Interviewer: What is the target, and where does the binder sit?

Designer: The target is an amidohydrolase-related domain-containing protein from Candidatus Marsarchaeota group 1, possibly just one domain of it. The site is a largely hydrophobic surface that includes the target's first strand, its C-terminal segment and a nearby helix. The binder is a 74-residue minibinder.

Interviewer: The target sequence is: MAIDLHVHYVDISVIEALESEPMTYGVRVSEERDGYSFVFPNGEKRIMPYALTKIDDYEKRPGIEISVLSPWIELSRGGFTEDQAAKLFKLVNEGLFKVFKRNPKKFLFW

The starting binder is: SRRRIVRFLARYPGAIRALILIYEREDDPDMRIFFPDGTVLNRRELKEALAAVAREFPDAYRQAAAEAERLMAA

Predicted structure:
Amino acid sequence: MAIDLHVHYVDISVIEALESEPMTYGVRVSEERDGYSFVFPNGEKRIMPYALTKIDDYEKRPGIEISVLSPWIELSRGGFTEDQAAKLFKLVNEGLFKVFKRNPKKFLFW
Amino acid sequence: SRRRIVRFLARYPGAIRALILIYEREDDPDMRIFFPDGTVLNRRELKEALAAVAREFPDAYRQAAAEAERLMAA
Repeated sequence: MAIDLHVHYVDISVIEALESEPMTYGVRVSEERDGYSFVFPNGEKRIMPYALTKIDDYEKRPGIEISVLSPWIELSRGGFTEDQAAKLFKLVNEGLFKVFKRNPKKFLFW
Repeated sequence: SRRRIVRFLARYPGAIRALILIYEREDDPDMRIFFPDGTVLNRRELKEALAAVAREFPDAYRQAAAEAERLMAA
């Protein structure tokens, strides 16, 4: 069997929460042509590809029996207060855990 | 090298937890585990790497093992 540790995923519920509560997390998220635009607390902007939210595409990959999911690496950027970072980390991990609970034979997480 | 993988795992406690779950749940000796740096381990090499993490970083390993046990029970 093949197990892939290099799979980035951000649950759509994370995007929805960030869009509705930008003050809570310190991140402004909007949709652009090529992905979700994130403006971080330090003012930096990064584009997250839409593909990182498409769990069904990961589930359908032939020849990969287990995918070990990790968040988009840019979410580890600095500039967050301790409270903002803790809430963001919890939100992101809850999204990963939900995917694991739905299909624990196929998905694990970092 | 195995030392590189052990150092990598020490930085990522969640990866240790996930790999413990895989080792305990899957018994395919021909499994292939693809790491982000392109390293590929089989099941025996995974066991050796986890044993090395347990020796060199015992607190991180113990915490990850406890978390893995809770996830297996869920």

How are mutations judged?

Designer: Nothing is measured in a lab: the structures are predicted, and a computed interface score decides each effect. Every step mutates the incumbent, the best design so far, and is compared with it.

Interviewer: What happens with Ala74→Leu, at the binder's C-terminus?

Designer: It is predicted to stabilize the complex. Alanine only grazes the target's Lys101, whereas leucine rests against the target's Phe97, and binder Leu71 gains contact with target Phe109. The longer side chain probably helps cover this aromatic patch. Leu74 is carried forward.

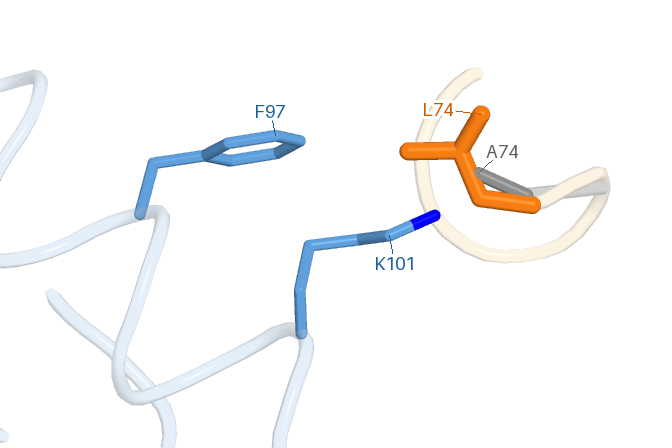
Ala74→Leu, with the old side chain in gray, the new one in orange, and the target's Phe97 and Lys101 in blue. The close-ups each come from a single predicted structure, whose polar contacts are dashed; the text goes by what most predictions agree on, which may be fewer bonds.

Interviewer: And Arg17→Gln, in the binder's second helix?

Designer: That variant is predicted to bind more weakly. Arginine hydrogen-bonds to the target backbone at Phe109 and Trp110 and lies against Phe109. The shorter glutamine hardly reaches Phe109, and binder Leu71 loses that contact too. Arginine's length and hydrogen-bond donors seem well matched to this stretch of backbone, and it stays.

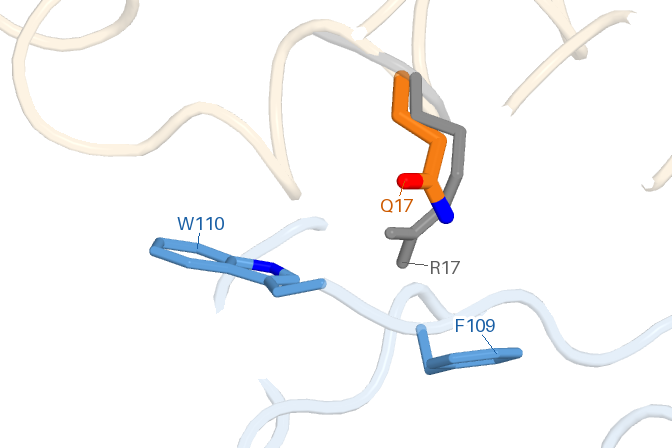
Arg17→Gln beside the target's Phe109 and Trp110.

Interviewer: What about Leu71→Phe, in the fourth helix?

Designer: It is inferior by the score, so leucine remains. Both side chains meet the target's Phe100 and Phe109, but with the ring in place, binder Arg17 no longer packs against Phe109. The extra bulk may disturb how neighbors share that surface.

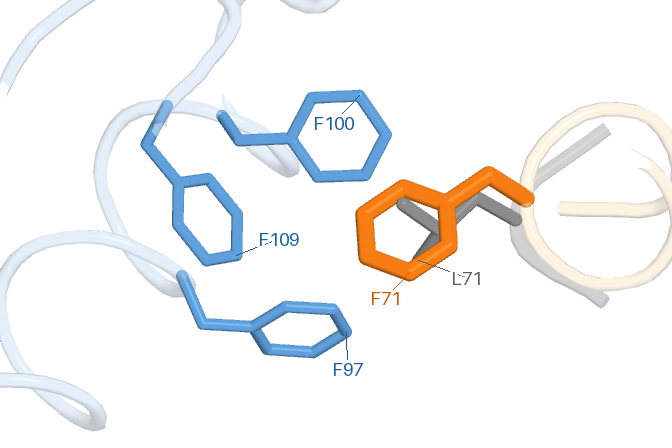
Leu71→Phe with the target's Phe97, Phe100 and Phe109.

Interviewer: How does Asp28→Phe fare, in the loop before the binder's strand?

Designer: It is predicted to be severely damaging. Aspartate hydrogen-bonds to the backbone of target Met1, while the mutant cannot be placed reliably on the target. A phenylalanine side chain cannot make that bond, which may be part of the reason. The incumbent stands.

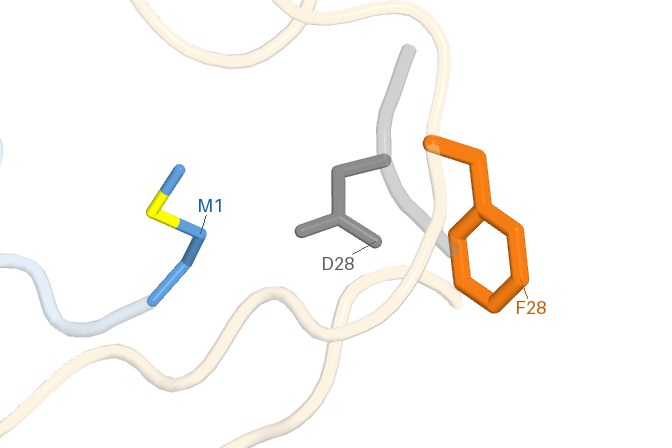
Asp28→Phe near the target's Met1.

Interviewer: What does Ala18→Ser do in the second helix?

Designer: It is predicted to be helpful, and joins the incumbent. Serine keeps alanine's contact with target Leu108 and adds a hydrogen bond to the backbone of target Phe109. Binder Ile22 also gains contact with target Ile66, although binder Arg17 loses its bond to target Trp110. A small hydroxyl plausibly satisfies a backbone polar group without crowding the helix.

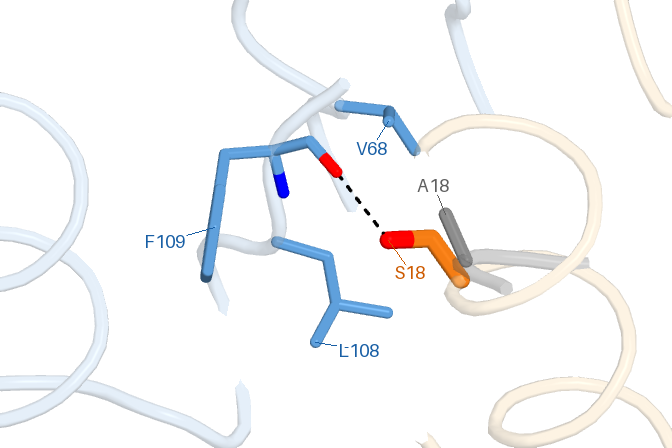
Ala18→Ser among the target's Val68, Leu108 and Phe109.

Interviewer: Back in the fourth helix, what about Leu71→Ala?

Designer: It is predicted to destabilize the complex greatly and is dropped. Leucine spans the target's Phe100 and Phe109, while alanine makes no lasting contact. Binder Leu74 also comes off target Phe97, and binder Glu26 off target Ile66, suggesting that Leu71 helps seat more than its own corner.

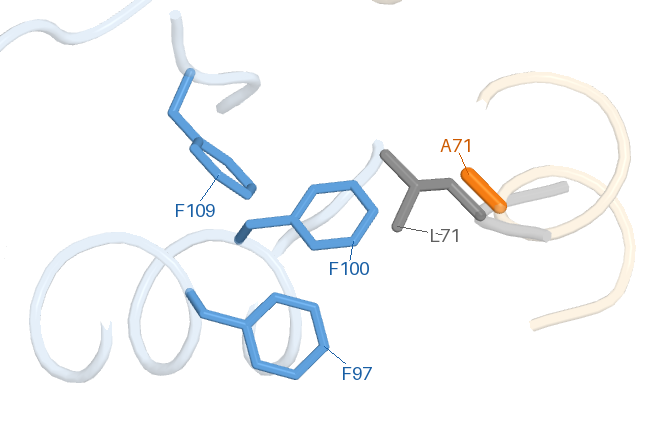
Leu71→Ala with the target's Phe97, Phe100 and Phe109.

Interviewer: And Leu71→Val?

Designer: It is far inferior by the score. Valine reaches target Phe100 but not Phe109, and binder Leu21 loses target Leu108. Valine is shorter than leucine and less comfortable in a helix. Taken with alanine and phenylalanine, this suggests the position needs a particular size and shape as well as hydrophobicity. Leu71 stays.

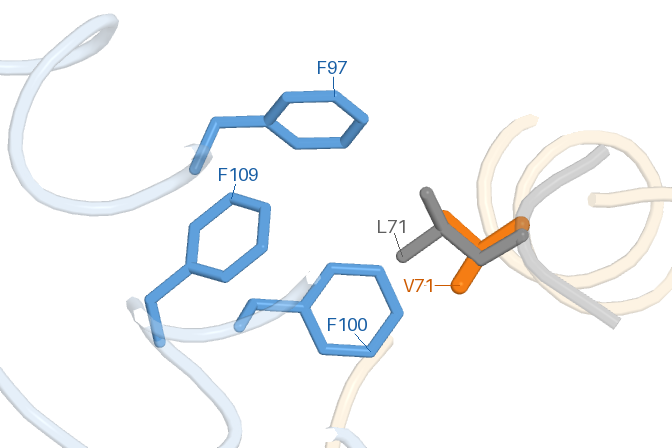
Leu71→Val alongside the target's Phe97, Phe100 and Phe109.

Interviewer: What comes of Arg17→Tyr?

Designer: The variant is predicted to bind much more weakly, so arginine is retained. Tyrosine still hydrogen-bonds to the backbone of target Phe109, but lacks arginine's packing against that residue. This modest difference doesn't fully explain so large a drop; charge or flexibility may matter too.

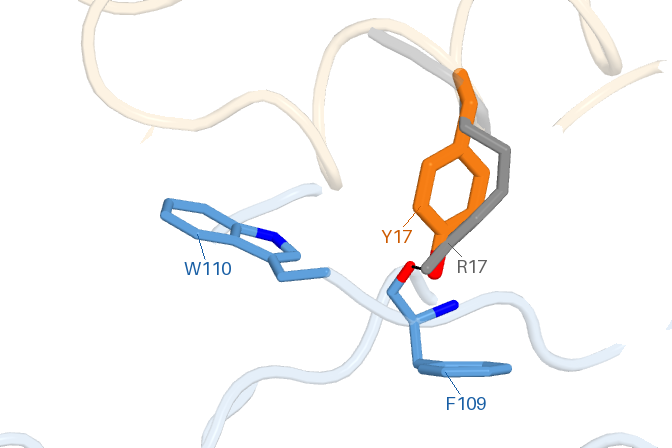
Arg17→Tyr beside the target's Phe109 and Trp110.

Interviewer: The next step is Ile33→Val, in the binder's strand. What is its effect?

Designer: It is predicted to be tolerated, with essentially no change. Isoleucine touches the target's Ile3 and Leu5, and valine only Ile3. Both are beta-branched residues that suit strands, which may matter more than the extra reach. With no gain, Ile33 stays.

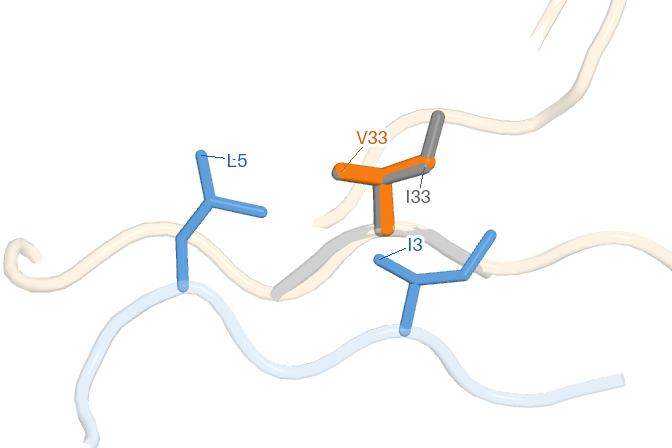
Ile33→Val with the target's Ile3 and Leu5.

Interviewer: How about Ala15→Phe, in the second helix?

Designer: This design is predicted to bind more tightly and becomes the incumbent. Alanine touches only target Trp110, while the ring also reaches the target's Leu5 and Val68, probably filling hydrophobic space that was left open. Binder Arg17 regains its hydrogen bond to the Trp110 backbone, though binder Phe8 and Pro36 lose contact with that tryptophan.

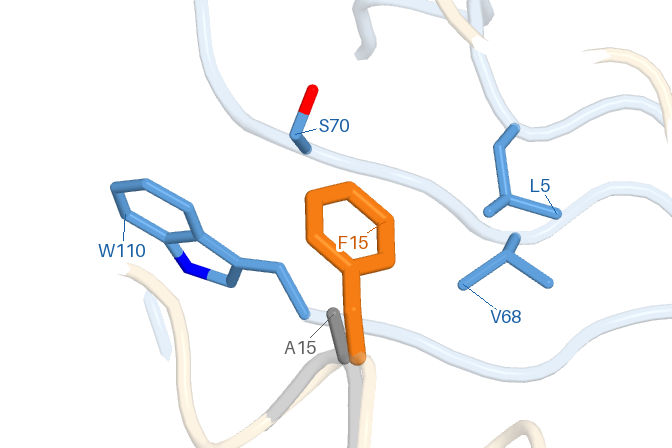
Ala15→Phe among the target's Leu5, Val68, Ser70 and Trp110.

Interviewer: And Glu26→Arg, in the loop after that helix?

Designer: It is predicted to be harmful and is not kept. Glutamate lies against the target's Met1 and Ile66, whereas arginine retains only Met1. Neighboring binder Arg25 also loses its hydrogen bonds to the target backbone at Pro104 and Lys105. Adjacent positive charges may push Arg25 out of position.

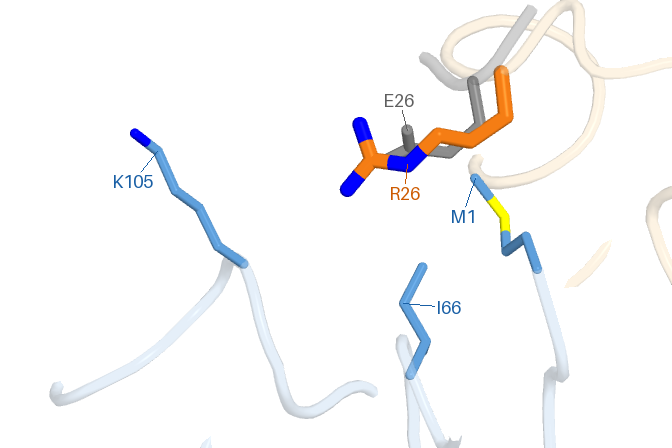
Glu26→Arg with the target's Met1, Ile66 and Lys105.

Interviewer: What does Met31→Phe do in the strand?

Designer: It is predicted to destabilize the complex. Phenylalanine keeps methionine's contact with target Ile3 and adds target Met1, but binder Asp28 stops packing against Met1. The rigid ring may displace that loop, so an added contact need not be a net gain. Met31 remains.

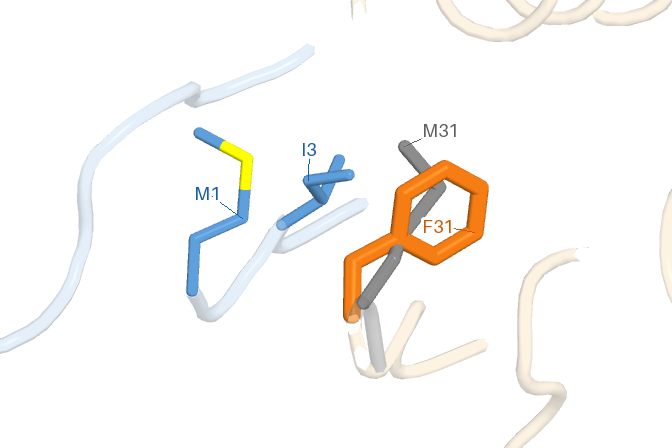
Met31→Phe beside the target's Met1 and Ile3.

Interviewer: Further along the strand, what about Phe34→Tyr?

Designer: It is predicted to be harmless but brings no benefit, so Phe34 stays. Either residue rests on target Ala2 and forms backbone-to-backbone hydrogen bonds with the target's Ile3 and Leu5. That pairing uses main-chain atoms, so an added hydroxyl presumably matters little.

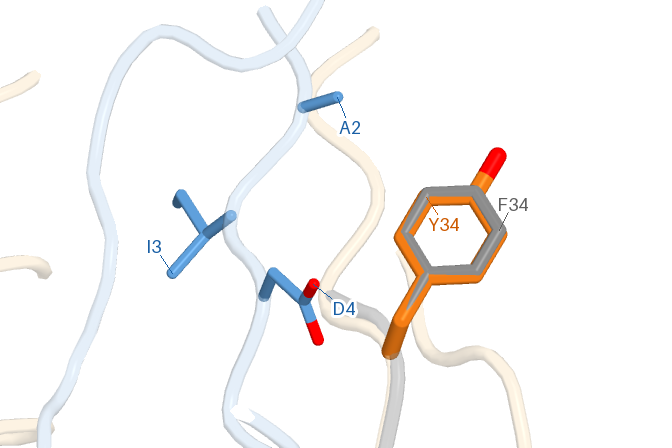
Phe34→Tyr with the target's Ala2, Ile3 and Asp4.

Interviewer: And Asp30→Glu, just before the strand?

Designer: It is about level by the score, and the incumbent is unchanged. Both residues merely brush target Met1. Lengthening a peripheral side chain while keeping its charge appears to make little difference.

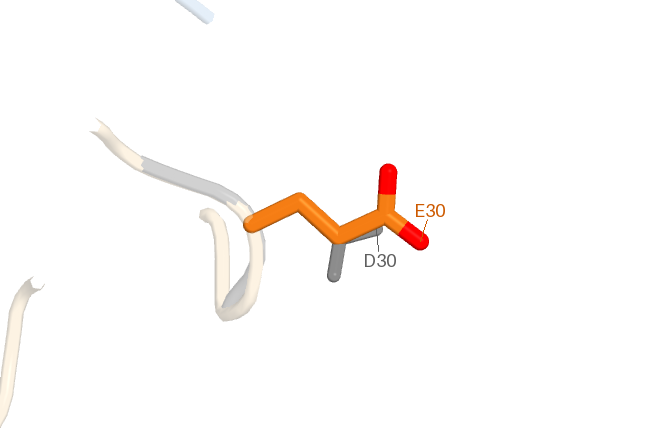
Asp30→Glu, with no target residue close enough to be drawn.

Interviewer: What happens to Arg17→Tyr now that the binder carries Phe15?

Designer: It is again predicted to be very damaging. The incumbent's arginine packs against target Phe109 and bonds to the backbone there and at Trp110, while the tyrosine variant has no dependable binding arrangement. Phe15 apparently cannot compensate, and Arg17 is kept.

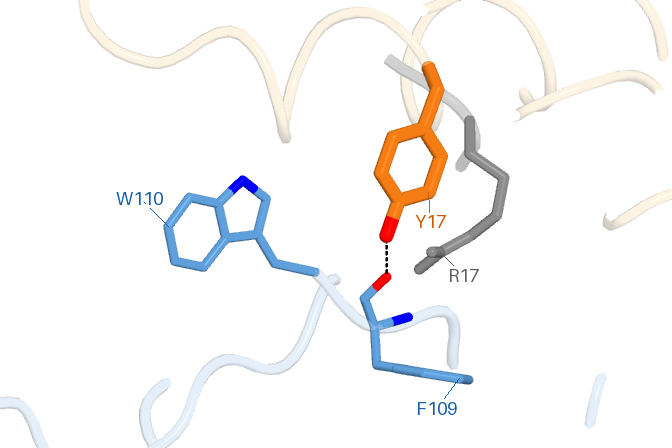
Arg17→Tyr shown with the target's Phe109 and Trp110.

Interviewer: How does Leu19→Gln fare in the second helix?

Designer: It is predicted to destabilize the complex sharply and is set aside. Leucine sits against target Leu5. The mutant's placement is too uncertain to read contacts from, but burying a polar amide against that hydrophobic side chain would probably be costly.

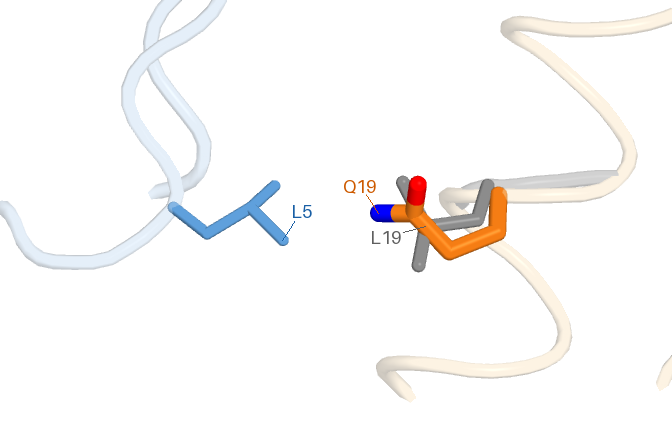
Leu19→Gln near the target's Leu5.

Interviewer: What about Phe35→Leu, in the strand?

Designer: It is predicted to be tolerated, without improving on the incumbent, which keeps Phe35. Phenylalanine packs against target Leu5, while leucine only skims it. Binder Ile33 also loses Leu5, but binder Pro36 gains a backbone hydrogen bond to target His6. These changes may roughly cancel.

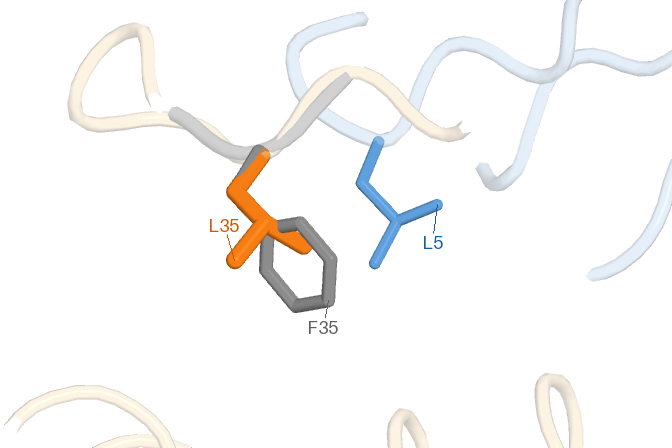
Phe35→Leu beside the target's Leu5.

Interviewer: And Ile22→Asp, in the second helix?

Designer: That variant is predicted to bind far more weakly, so Ile22 stays. Isoleucine nestles among the target's Ile3, Ile66 and Leu108, and with aspartate no trustworthy docked structure emerges. A charge there would likely have to shed water without finding a polar partner.

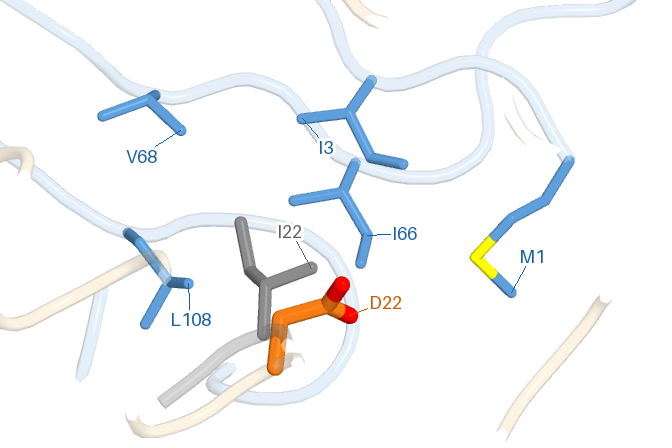
Ile22→Asp, laid onto the earlier design's pose, with the target's Met1, Ile3, Ile66, Val68 and Leu108.

Interviewer: Which design is best overall?

Designer: The one carrying Ala15→Phe/Ala18→Ser/Ala74→Leu. It is far superior to the start by the score, and its interface is predicted with confidence. Its sequence is: SRRRIVRFLARYPGFIRSLILIYEREDDPDMRIFFPDGTVLNRRELKEALAAVAREFPDAYRQAAAEAERLMAL

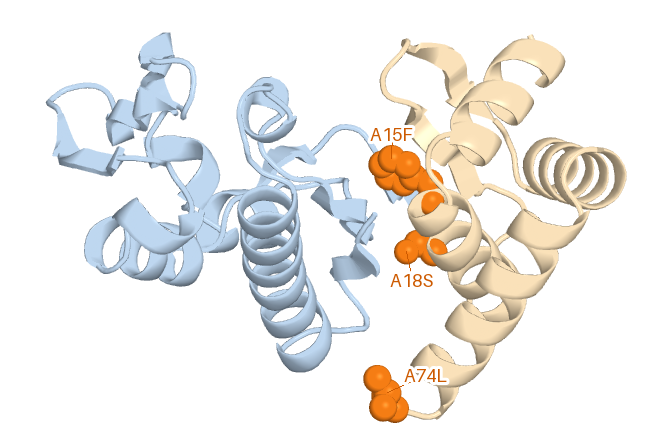
The whole final complex, with the target in pale blue, the binder in pale orange, and side chains that differ from the start as orange spheres.

Interviewer: So what does this target want from a binder?

Designer: The predictions favor a paired strand beside a closely fitted hydrophobic helix face. Binder Arg32 and Phe34 pair through their backbones with the target's Met1, Ile3 and Leu5. On the binder's second helix, a large aromatic at 15 and aliphatic side chains at 19 and 22 cover the target's Ile3, Leu5, Ile66, Val68, Leu108 and Trp110. Leucines at binder positions 71 and 74 cover the target's Phe97, Phe100 and Phe109.

Polar groups are favored where they meet target backbone: a long arginine at binder position 17, a small serine at 18 and aspartate at 28. Binder Arg25 makes similar bonds, though no step tests it directly. Conservative swaps at binder positions 30, 33, 34 and 35 are predicted to change little.

In the binder, the predictions argue against polar or charged residues at 19 and 22, glutamine or tyrosine at 17, arginine at 26, phenylalanine at 28 or 31, and either shrinking Leu71 or enlarging it to a ring.